# Mutating an antibody against a bacterial antibiotic biosynthesis monooxygenase

The target is an antibiotic biosynthesis monooxygenase from bacteria, possibly one domain of it: MPDEKITVLAIAKAKPGIEDKVKAELMALIEPTRAETACISYDLHQDTENKRSFMFYENWQSKQALDEHIQTPHLQNLLAKADDLFDGPLDVTIWKKLS

The starting antibody has a heavy (VH) and a light (VL) variable domain, each numbered sequentially from its first residue: VH: EVQLQESGPGLVKPSQSLSLTCTVTGYPITDGYAYNWLRQLPGNKLEWMGYISDSDYTKYNPSLKRRISITRDTSKNQFFLQLNSVTTEDTATYYCARSNYLKLFYLDYWGQGTSVTVSS VL: DIQMTQTTSSLSASLGDRVTISCRASQDIDGLLNWYQQKPDGTVKLLIYYASKLQSGVPSRFSGSGSGTDYSLTISNLDQDDIATYFCQQFYDGIYTFGGGTKLEIK

This is the structural model for those sequences.
Amino acid sequence: MPDEKITVLAIAKAKPGIEDKVKAELMALIEPTRAETACISYDLHQDTENKRSFMFYENWQSKQALDEHIQTPHLQNLLAKADDLFDGPLDVTIWKKLS
Amino acid sequence: EVQLQESGPGLVKPSQSLSLTCTVTGYPITDGYAYNWLRQLPGNKLEWMGYISDSDYTKYNPSLKRRISITRDTSKNQFFLQLNSVTTEDTATYYCARSNYLKLFYLDYWGQGTSVTVSS
Amino acid sequence: DIQMTQTTSSLSASLGDRVTISCRASQDIDGLLNWYQQKPDGTVKLLIYYASKLQSGVPSRFSGSGSGTDYSLTISNLDQDDIATYFCQQFYDGIYTFGGGTKLEIK
Repeated sequence: MPDEKITVLAIAKAKPGIEDKVKAELMALIEPTRAETACISYDLHQDTENKRSFMFYENWQSKQALDEHIQTPHLQNLLAKADDLFDGPLDVTIWKKLS
Repeated sequence: EVQLQESGPGLVKPSQSLSLTCTVTGYPITDGYAYNWLRQLPGNKLEWMGYISDSDYTKYNPSLKRRISITRDTSKNQFFLQLNSVTTEDTATYYCARSNYLKLFYLDYWGQGTSVTVSS
Repeated sequence: DIQMTQTTSSLSASLGDRVTISCRASQDIDGLLNWYQQKPDGTVKLLIYYASKLQSGVPSRFSGSGSGTDYSLTISNLDQDDIATYFCQQFYDGIYTFGGGTKLEIK
């Protein structure tokens, strides 16, 4: 597992009425995260029916790459705002590609 | 309720290694937190030393990087500090503390602190 | 490197007073500032996180404020139990950096 690529799904639900603010905050993560050398891909999505729901589809070279990402200032600065931005906890799951 | 408790020798000679244990009760160290070592030097100077994550990822203060090692024993719910080649400038009160790995920016529970003197 | 300065190293106040403890960062830290209380026996407790958010179990007479480089901890209705040293701490650069502490004494 340490050398194996991983896929991460991270789902965030914006508080009502601030969907555009949350979108802007999440968009601000994209360029710094893609610049991390072990980031394979980092793509932000919005639910087509529920404008409050956002999803990152991420691919990382390893679990260690994800640990290095989690401790970055750009992610931690966003996470410090989470109680103001999000309705409930972030839903983060890690996946092994089988195909 | 989560509790952290430091233990180890209170006196270490210069050039030797300082070894401390933090025993965690009330929550498994495998579940979503990073476990930190800090020290308070003379003059109220608090210094973060490093952490170990729930998956053995370590990060160290650059000022200590060649001398420090943080490890853990999940079966005993303990994590450890080793600081090599100590001098009298390493005399301090040492603390263990934890942070949520998704909220690393603050330390939510601290141990009681243990005093370590480095002298001949 | 980000430095944190608490220029007041100690202060005295009377029971029931309102006191303010200041902390200054060497650069804008975007509210990534926390406050800790260290009791005389050495025990440490988180009070305030992200500049103004009160940690669970902390009395509401503690409050935090500030932005950019300048931050404050306010203690209202000062109580004997508030005798302690108070530290600010930043994490904006991914490293924990503490101020030098402010010791609060009751007259």

Everything below, structures and outcomes alike, is a structure prediction model's view of the interface, not a laboratory measurement.

## Round 1: L104R in VH, K53N and D93Y in VL

Binding was evaluated for L104R, K53N and D93Y together, which are predicted to hurt it badly. The parent sequence stays as it was. In the parent, VH L104, in the third heavy loop (CDR-H3), packs against target Q71 and Q76, and its backbone hydrogen-bonds to Q76. VL K53, in CDR-L2, forms a salt bridge with target D84, while VL D93, in CDR-L3, only grazes P73. The model finds no dependable pose for the variant, so its new contacts can't be read. One plausible factor is that N53 has no charge to offer D84.

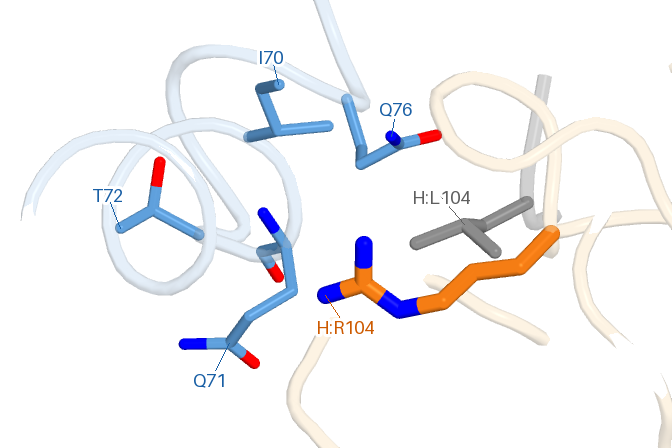
VH L104R laid onto the earlier design's pose, with the old side chain gray, the new one orange and target residues I70, Q71, T72 and Q76 blue. Here and below, any dashes link polar atoms that lie close in one sampled model; the text counts only contacts that most of the models share.

## Round 2: Y101W in VH, L32V and Y49K in VL

The variant with Y101W, L32V and Y49K, modelled in complex with the target, is seemingly a weaker binder, so the parent sequence is kept. VH Y101, in CDR-H3, hydrogen-bonds to target D67 and packs on D67 and I70. W101 keeps the hydrogen bond and reaches L66, I70 and V92. VL L32, in CDR-L1, packs on N77, but the shorter V32 only skims N77 and A80. VL Y49, a framework residue brushing D83, becomes a lysine with no lasting contact. VH K59 also stops packing on Q71. The smaller side chain at VL 32 may cost some packing, though the round can't separate the three mutations.

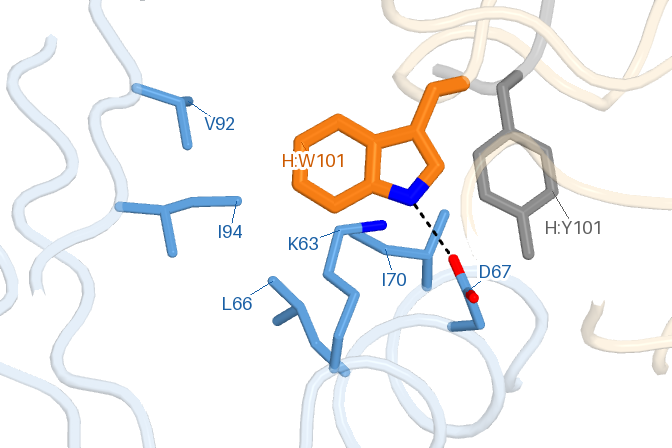
VH Y101W beside target residues K63, L66, D67, I70, V92 and I94.

## Round 3: L104V in VH, G94Y in VL

The L104V and G94Y double mutant should bind the target far less avidly than the parent sequence, which carries on unchanged. The parent's L104 packs on target Q71 and Q76, while VL G94, in CDR-L3, lies near P73 with little contact. No reliable pose emerges for V104 or Y94. Valine is as greasy as leucine but smaller, so it may fill the space near Q71 and Q76 less well. The bulky tyrosine at VL 94 could equally be to blame.

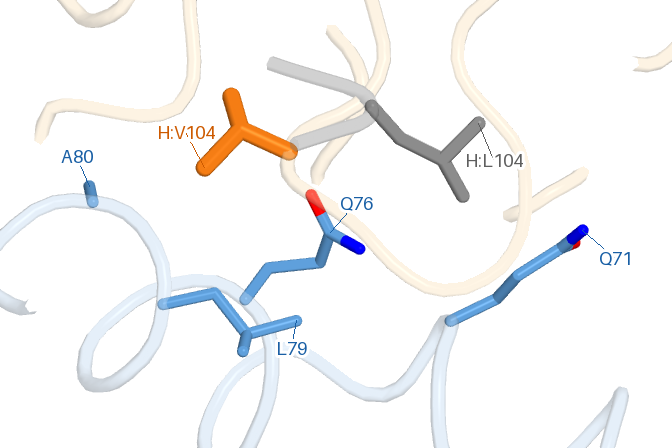
VH L104V near target residues Q71, Q76, L79 and A80.

## Round 4: S55D and Y101W in VH

My guess is that S55D and Y101W together weaken binding greatly, and neither is carried forward. VH S55, in CDR-H2, hydrogen-bonds to target K63 and D67 in the parent sequence, and Y101 also bonds to D67. The variant's pose is too uncertain to show what replaces those contacts. Aspartate could attract K63, but it would also put a negative charge near D67, and that repulsion may matter.

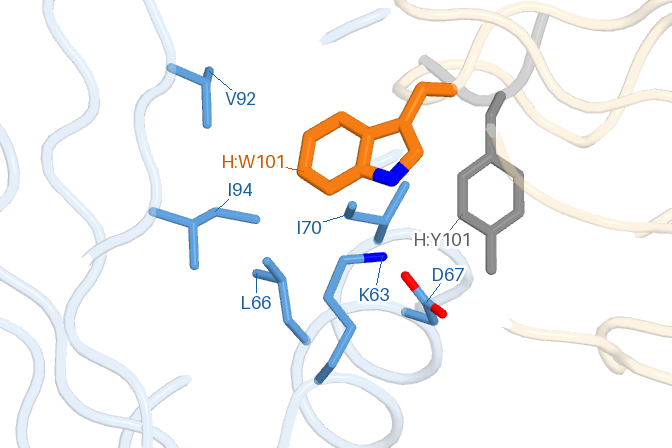
VH Y101W, from the variant that also carries S55D, with target residues K63, L66, D67, I70, V92 and I94.

## Round 5: L102V in VH, Y49G in VL

In the presence of L102V and Y49G, predicted binding to the target appears sharply diminished, and the parent sequence remains in place. VH L102, in CDR-H3, makes only light contact with target I70, Q76 and L79. VL Y49 lightly touches D83. Both mutations trim side chains, but the model gives no trustworthy pose for the result, and such slight starting contacts don't explain so large a predicted drop.

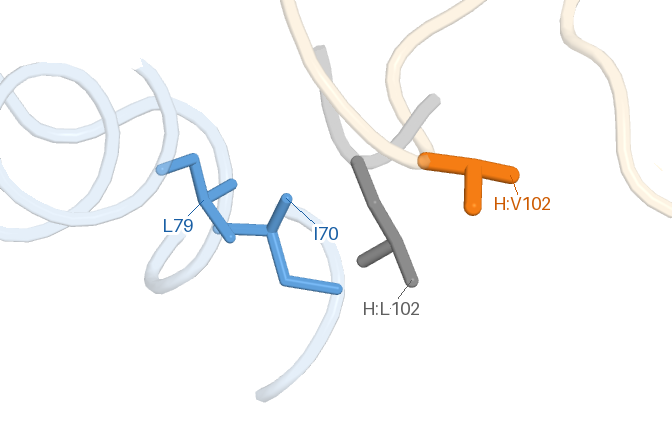
VH L102V next to target residues I70 and L79.

## Round 6: N100G in VH, Y92V in VL

Binding was evaluated for N100G with Y92V, which together are predicted to help it. Both mutations join the parent sequence. VH N100, in CDR-H3, has no steady target contact, and neither does G100. VL Y92, in CDR-L3, grazes P73 and N77, and V92 grazes only P73. The changes appear nearby: the backbone of VH L102 now hydrogen-bonds to Q76, K103 packs on L79, and L104 reaches I70, while Y101 lets go of I70. Glycine is flexible, which may help the loop settle, but the direct contacts of the mutated residues don't explain the gain.

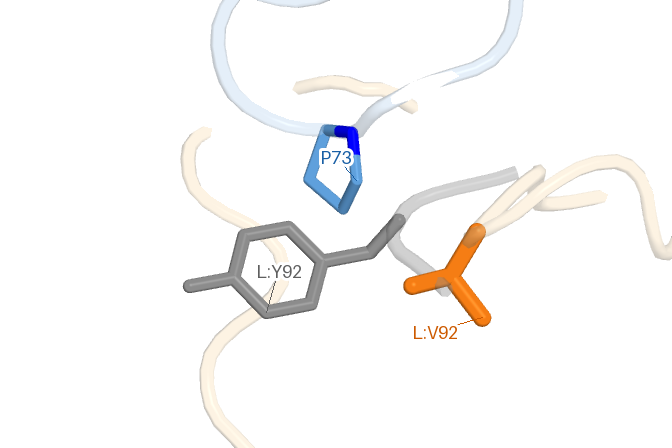
VL Y92V near target residue P73, with the old binder laid onto the new pose.

## Round 7: Y57R in VH, D93T in VL

The variant with Y57R and D93T, modelled in complex with the target, is seemingly a much weaker binder. The parent sequence does not change. VH Y57, in CDR-H2, packs on target Q64, D67 and E68, and VL D93 packs on P73. Arginine's positive charge might seem to suit D67 and E68, yet the model offers no dependable pose in which to see it. The contacts leave this result unexplained.

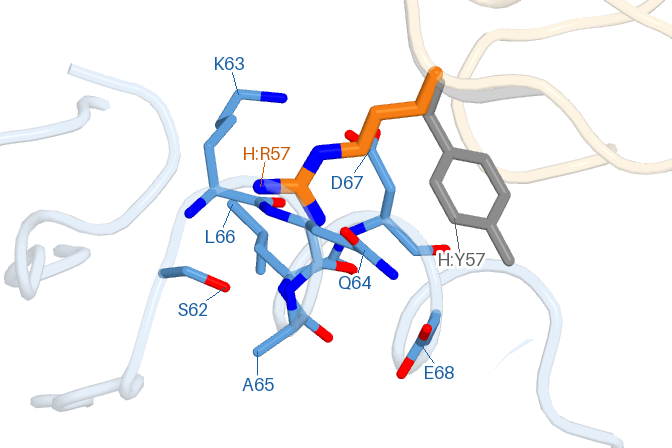
VH Y57R laid onto the earlier design's pose, with target residues S62, K63, Q64, A65, L66, D67 and E68.

## Round 8: F105L in VH, L32M in VL

The F105L and L32M double mutant should bind the target far less avidly than the parent sequence, which is retained. VH F105, in CDR-H3, packs on target A80, and its backbone hydrogen-bonds to Q76. VL L32 makes faint contact with N77 and A80. The variant's pose is too doubtful to read. Leucine is greasy but lacks the aromatic ring, so lost packing on A80 is one possible reason.

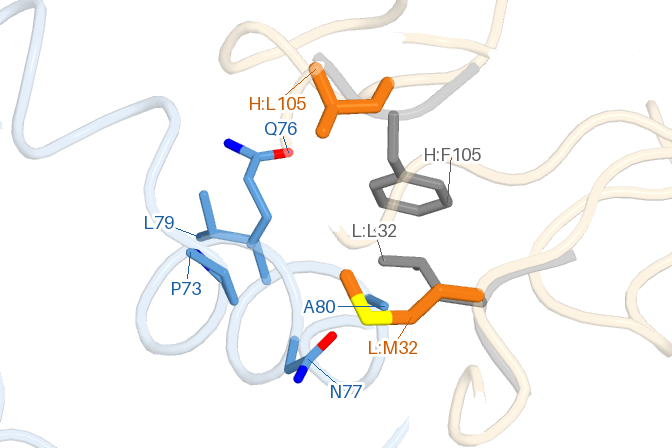
VH F105L and VL L32M laid onto the earlier design's pose, around target residues P73, Q76, N77, L79 and A80.

## Round 9: S53F and Y57H in VH, I95R in VL

My guess is that S53F, Y57H and I95R together strengthen binding, and all three enter the parent sequence. VH S53, in CDR-H2, scarcely meets target D67, whereas F53 packs on D67, I70 and Q71. H57 keeps the tyrosine's contacts with Q64, D67 and E68. VL R95, in CDR-L3, touches the target no more steadily than I95 did. Elsewhere, VH D31 gains a salt bridge with K63, and Y51 bonds to and packs on Q71. S55 keeps its hydrogen bond to D67 but loses the one to K63. The larger, aromatic F53 probably adds useful packing, though it was never tested alone.

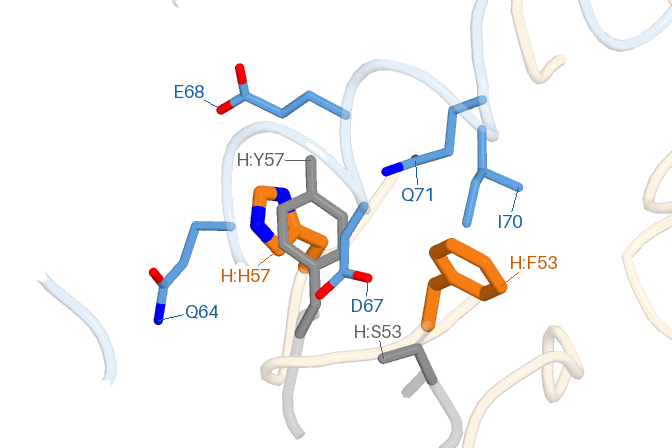
VH S53F and Y57H with target residues Q64, D67, E68, I70 and Q71.

## Round 10: D54Y and L102P in VH, K53L in VL

In the presence of D54Y, L102P and K53L, predicted binding appears greatly diminished, so the parent sequence holds. VH D54, in CDR-H2, packs on target D67 despite their like charges, and Y54 merely grazes it. P102 keeps the backbone hydrogen bond to Q76 but packs on L79 instead of I70. VL L53 has no steady contact, and with its charge goes the salt bridge to D84. The D31–K63 salt bridge also disappears. Lost charge pairing is a likely contributor.

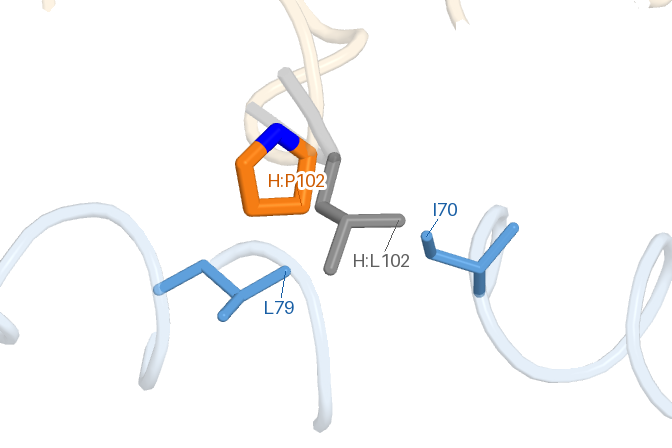
VH L102P with target residues I70 and L79.

## Round 11: Y51S and L104T in VH, F91T in VL

Binding was evaluated for Y51S, L104T and F91T, a combination predicted to hurt it badly. None is adopted. In the parent sequence, VH Y51 hydrogen-bonds to and packs on target Q71, L104 packs on Q71 and Q76, and VL F91, in CDR-L3, packs on Q76. The model can't place the variant with confidence. All three replacements are smaller and more polar or non-aromatic, so reduced packing is a reasonable inference.

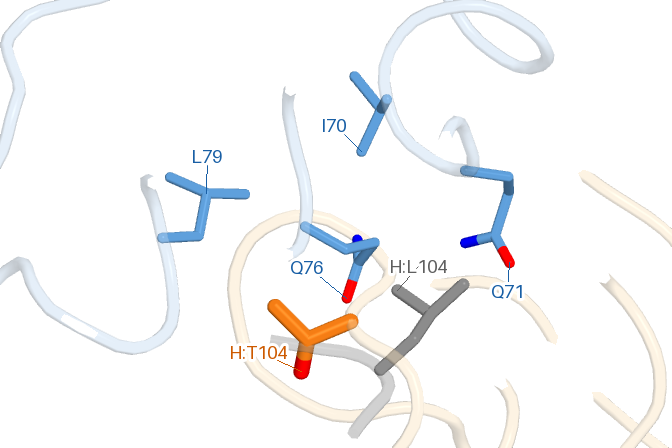
VH L104T near target residues I70, Q71, Q76 and L79.

## Round 12: S55E and L102F in VH

The S55E and L102F variant, modelled in complex with the target, is seemingly a weaker binder, and the parent sequence stands. S55 hydrogen-bonds to target D67, while E55 packs on K63 instead. F102 keeps both the packing on I70 and the backbone hydrogen bond to Q76, but neighboring L104 no longer packs on Q76. Glutamate's negative charge may be unwelcome near D67.

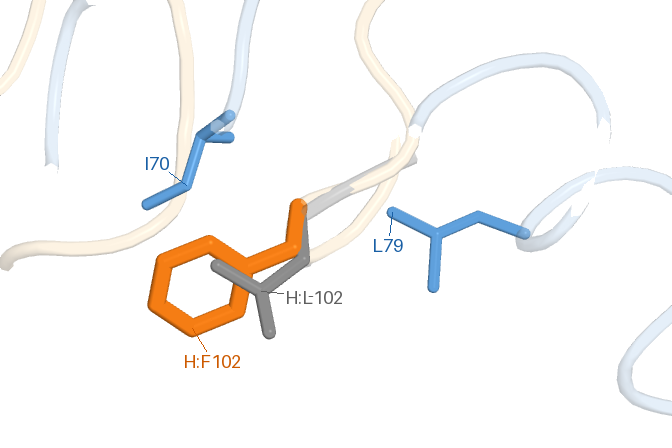
VH L102F beside target residues I70 and L79.

## Round 13: D54Y, S55D and F105Y in VH

The D54Y, S55D and F105Y triple mutant should bind the target far less avidly than the parent sequence, which is left alone. Y54 packs on target D67 and hydrogen-bonds to it, and Y105 still packs on A80. D55, however, replaces serine's hydrogen bond to D67 with a like charge, a plausible source of repulsion. D31 loses its salt bridge with K63, and F53 its packing on D67. A new salt bridge between VL D30 and K81 does not offset the predicted loss.

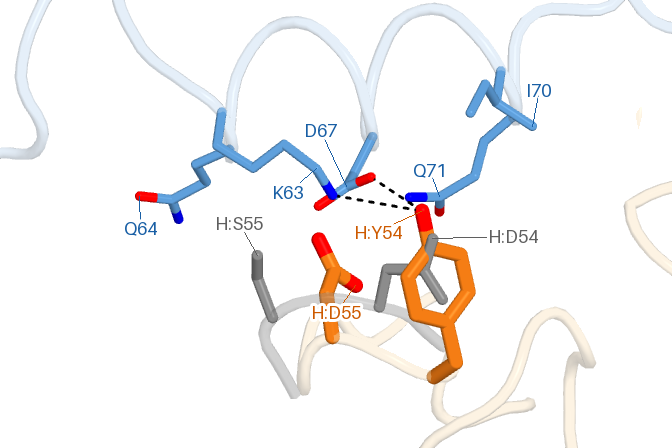
VH D54Y and S55D among target residues K63, Q64, D67, I70 and Q71.

## Round 14: F53H and D54Y in VH, Y49L in VL

My guess is that F53H, D54Y and Y49L together weaken binding greatly, and the parent sequence goes on without them. H53 hydrogen-bonds to and packs on target Q71 but gives up F53's packing on D67 and I70. Y54 only skims D67 and I70. VL L49 can't replace the tyrosine's hydrogen bond to D83. The D31–K63 salt bridge is lost too. The smaller, more polar histidine may suit I70 less well than phenylalanine.

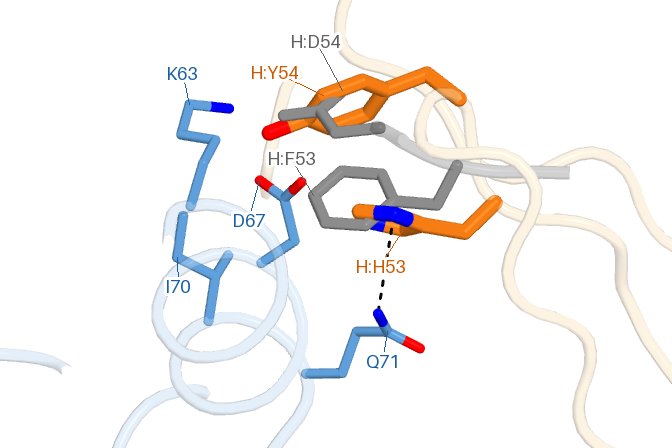
VH F53H and D54Y near target residues K63, D67, I70 and Q71.

## Round 15: D54G in VH, Y50N in VL

In the presence of D54G and Y50N, predicted binding appears much diminished, and neither mutation is kept. G54 has little contact with target D67. VL Y50, in CDR-L2, packs on A80 and K81, while N50 hydrogen-bonds to the backbone of A80. The whole pose shifts, S55 loses its bond to D67, and VL F91 leaves Q76. Losing tyrosine's broad ring may matter, but the shift blurs any single cause.

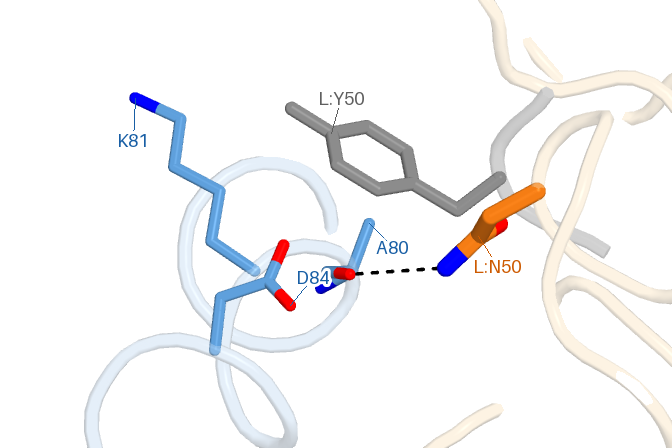
VL Y50N with target residues A80, K81 and D84.

## Round 16: F53Y and K103M in VH

Binding was evaluated for F53Y and K103M, which together are predicted to hurt it badly. The parent sequence is unaltered. Y53 still packs on target D67 and Q71 but no longer on I70. K103, in CDR-H3, has a salt bridge with D83, whereas the uncharged M103 packs on L79. That lost charge pair is a likely factor, even with a new backbone hydrogen bond from F105 to Q76.

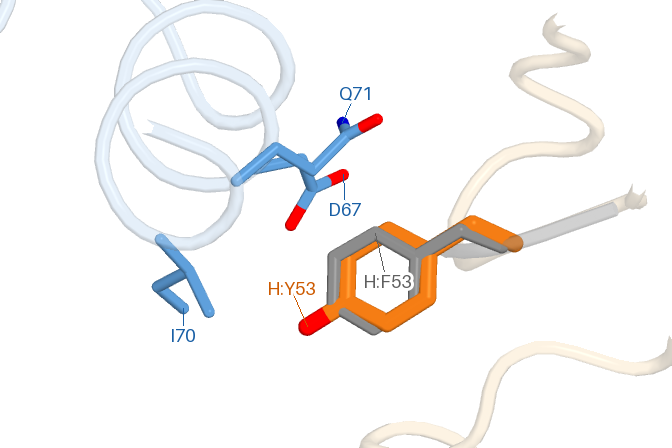
VH F53Y against target residues D67, I70 and Q71.

## Round 17: D54F and K103Q in VH

The D54F and K103Q variant, modelled in complex with the target, is seemingly a much weaker binder, so the parent sequence persists. F54 packs on target I94, and Q103 swaps the salt bridge with D83 for packing on L79. The pose shifts. H57 and K59 gain hydrogen bonds, to D67 and Q71, but D31 loses K63, and both Y51 and F53 stop packing on Q71. Neutral glutamine can't restore the charge pairing with D83, which may contribute.

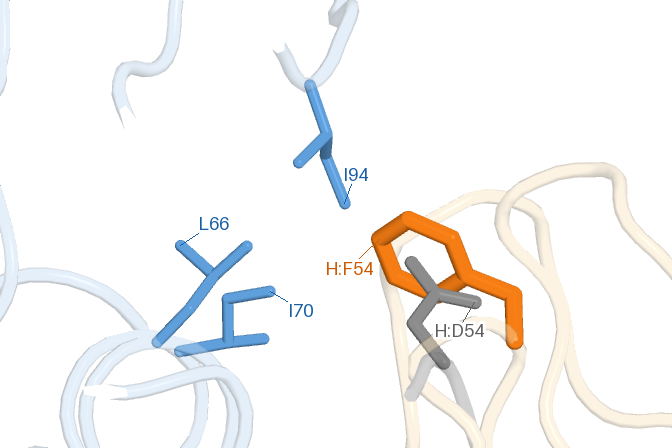
VH D54F near target residues L66, I70 and I94, with the old binder laid onto the new pose.

## Round 18: L104Y in VH, D93M in VL

The L104Y and D93M double mutant should bind the target far less avidly than the parent sequence, which is not replaced. L104 packs on target Q71 and Q76, and VL D93 packs on P73. No firm pose supports either new side chain. Tyrosine is bulkier and more polar than leucine, so it may not fit the same space.

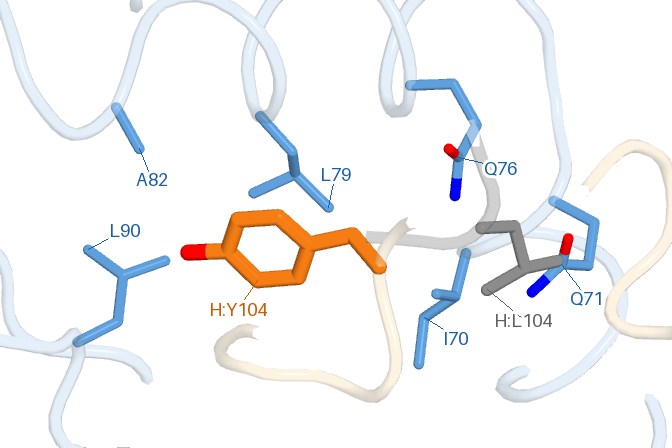
VH L104Y around target residues I70, Q71, Q76, L79, A82 and L90.

## The best design

The best design overall is the one reached in round 9, with N100G, S53F and Y57H in VH and Y92V and I95R in VL. It is predicted to bind far better than the starting antibody: VH: EVQLQESGPGLVKPSQSLSLTCTVTGYPITDGYAYNWLRQLPGNKLEWMGYIFDSDHTKYNPSLKRRISITRDTSKNQFFLQLNSVTTEDTATYYCARSGYLKLFYLDYWGQGTSVTVSS VL: DIQMTQTTSSLSASLGDRVTISCRASQDIDGLLNWYQQKPDGTVKLLIYYASKLQSGVPSRFSGSGSGTDYSLTISNLDQDDIATYFCQQFVDGRYTFGGGTKLEIK

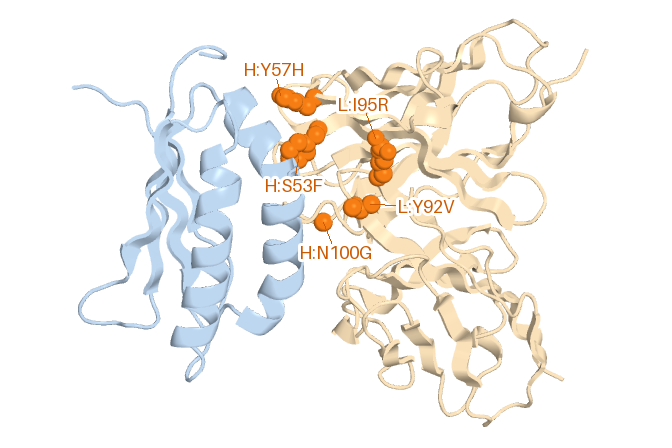
The whole final complex, with the target pale blue, the binder pale orange and the side chains that differ from the start shown as orange spheres.

## What this target wants from a binder

The predictions favor an aromatic side chain at VH 53, packed on target D67, I70 and Q71. Phenylalanine is the best found there; histidine and tyrosine both appear in weaker variants, though never alone. VH 57 tolerates histidine beside Q64, D67 and E68, while arginine appears in a losing pair.

In CDR-H3, leucine at VH 104 looks hard to replace: arginine, valine, threonine and tyrosine all come with large predicted losses, always alongside other mutations. Phenylalanine at VH 105 is favored against A80, with the same caution.

Charge should complement the target. The predictions favor lysine at VH 103 for D83 and at VL 53 for D84, and aspartate at VH 31 for K63. At VH 55, a small, neutral serine suits D67 better than the acids tried. VH D54 is the puzzle: it sits near D67 with the same charge, yet every variant replacing it with tyrosine, glycine or phenylalanine fares far worse. Since each carries other mutations, the safest reading is to leave it alone.

On the light chain, the predictions favor keeping the aromatic residues Y49, Y50 and F91, which meet D83, A80 with K81, and Q76. What to avoid, then, is adding negative charge near D67, stripping the lysines that face D83 and D84, and resizing L104.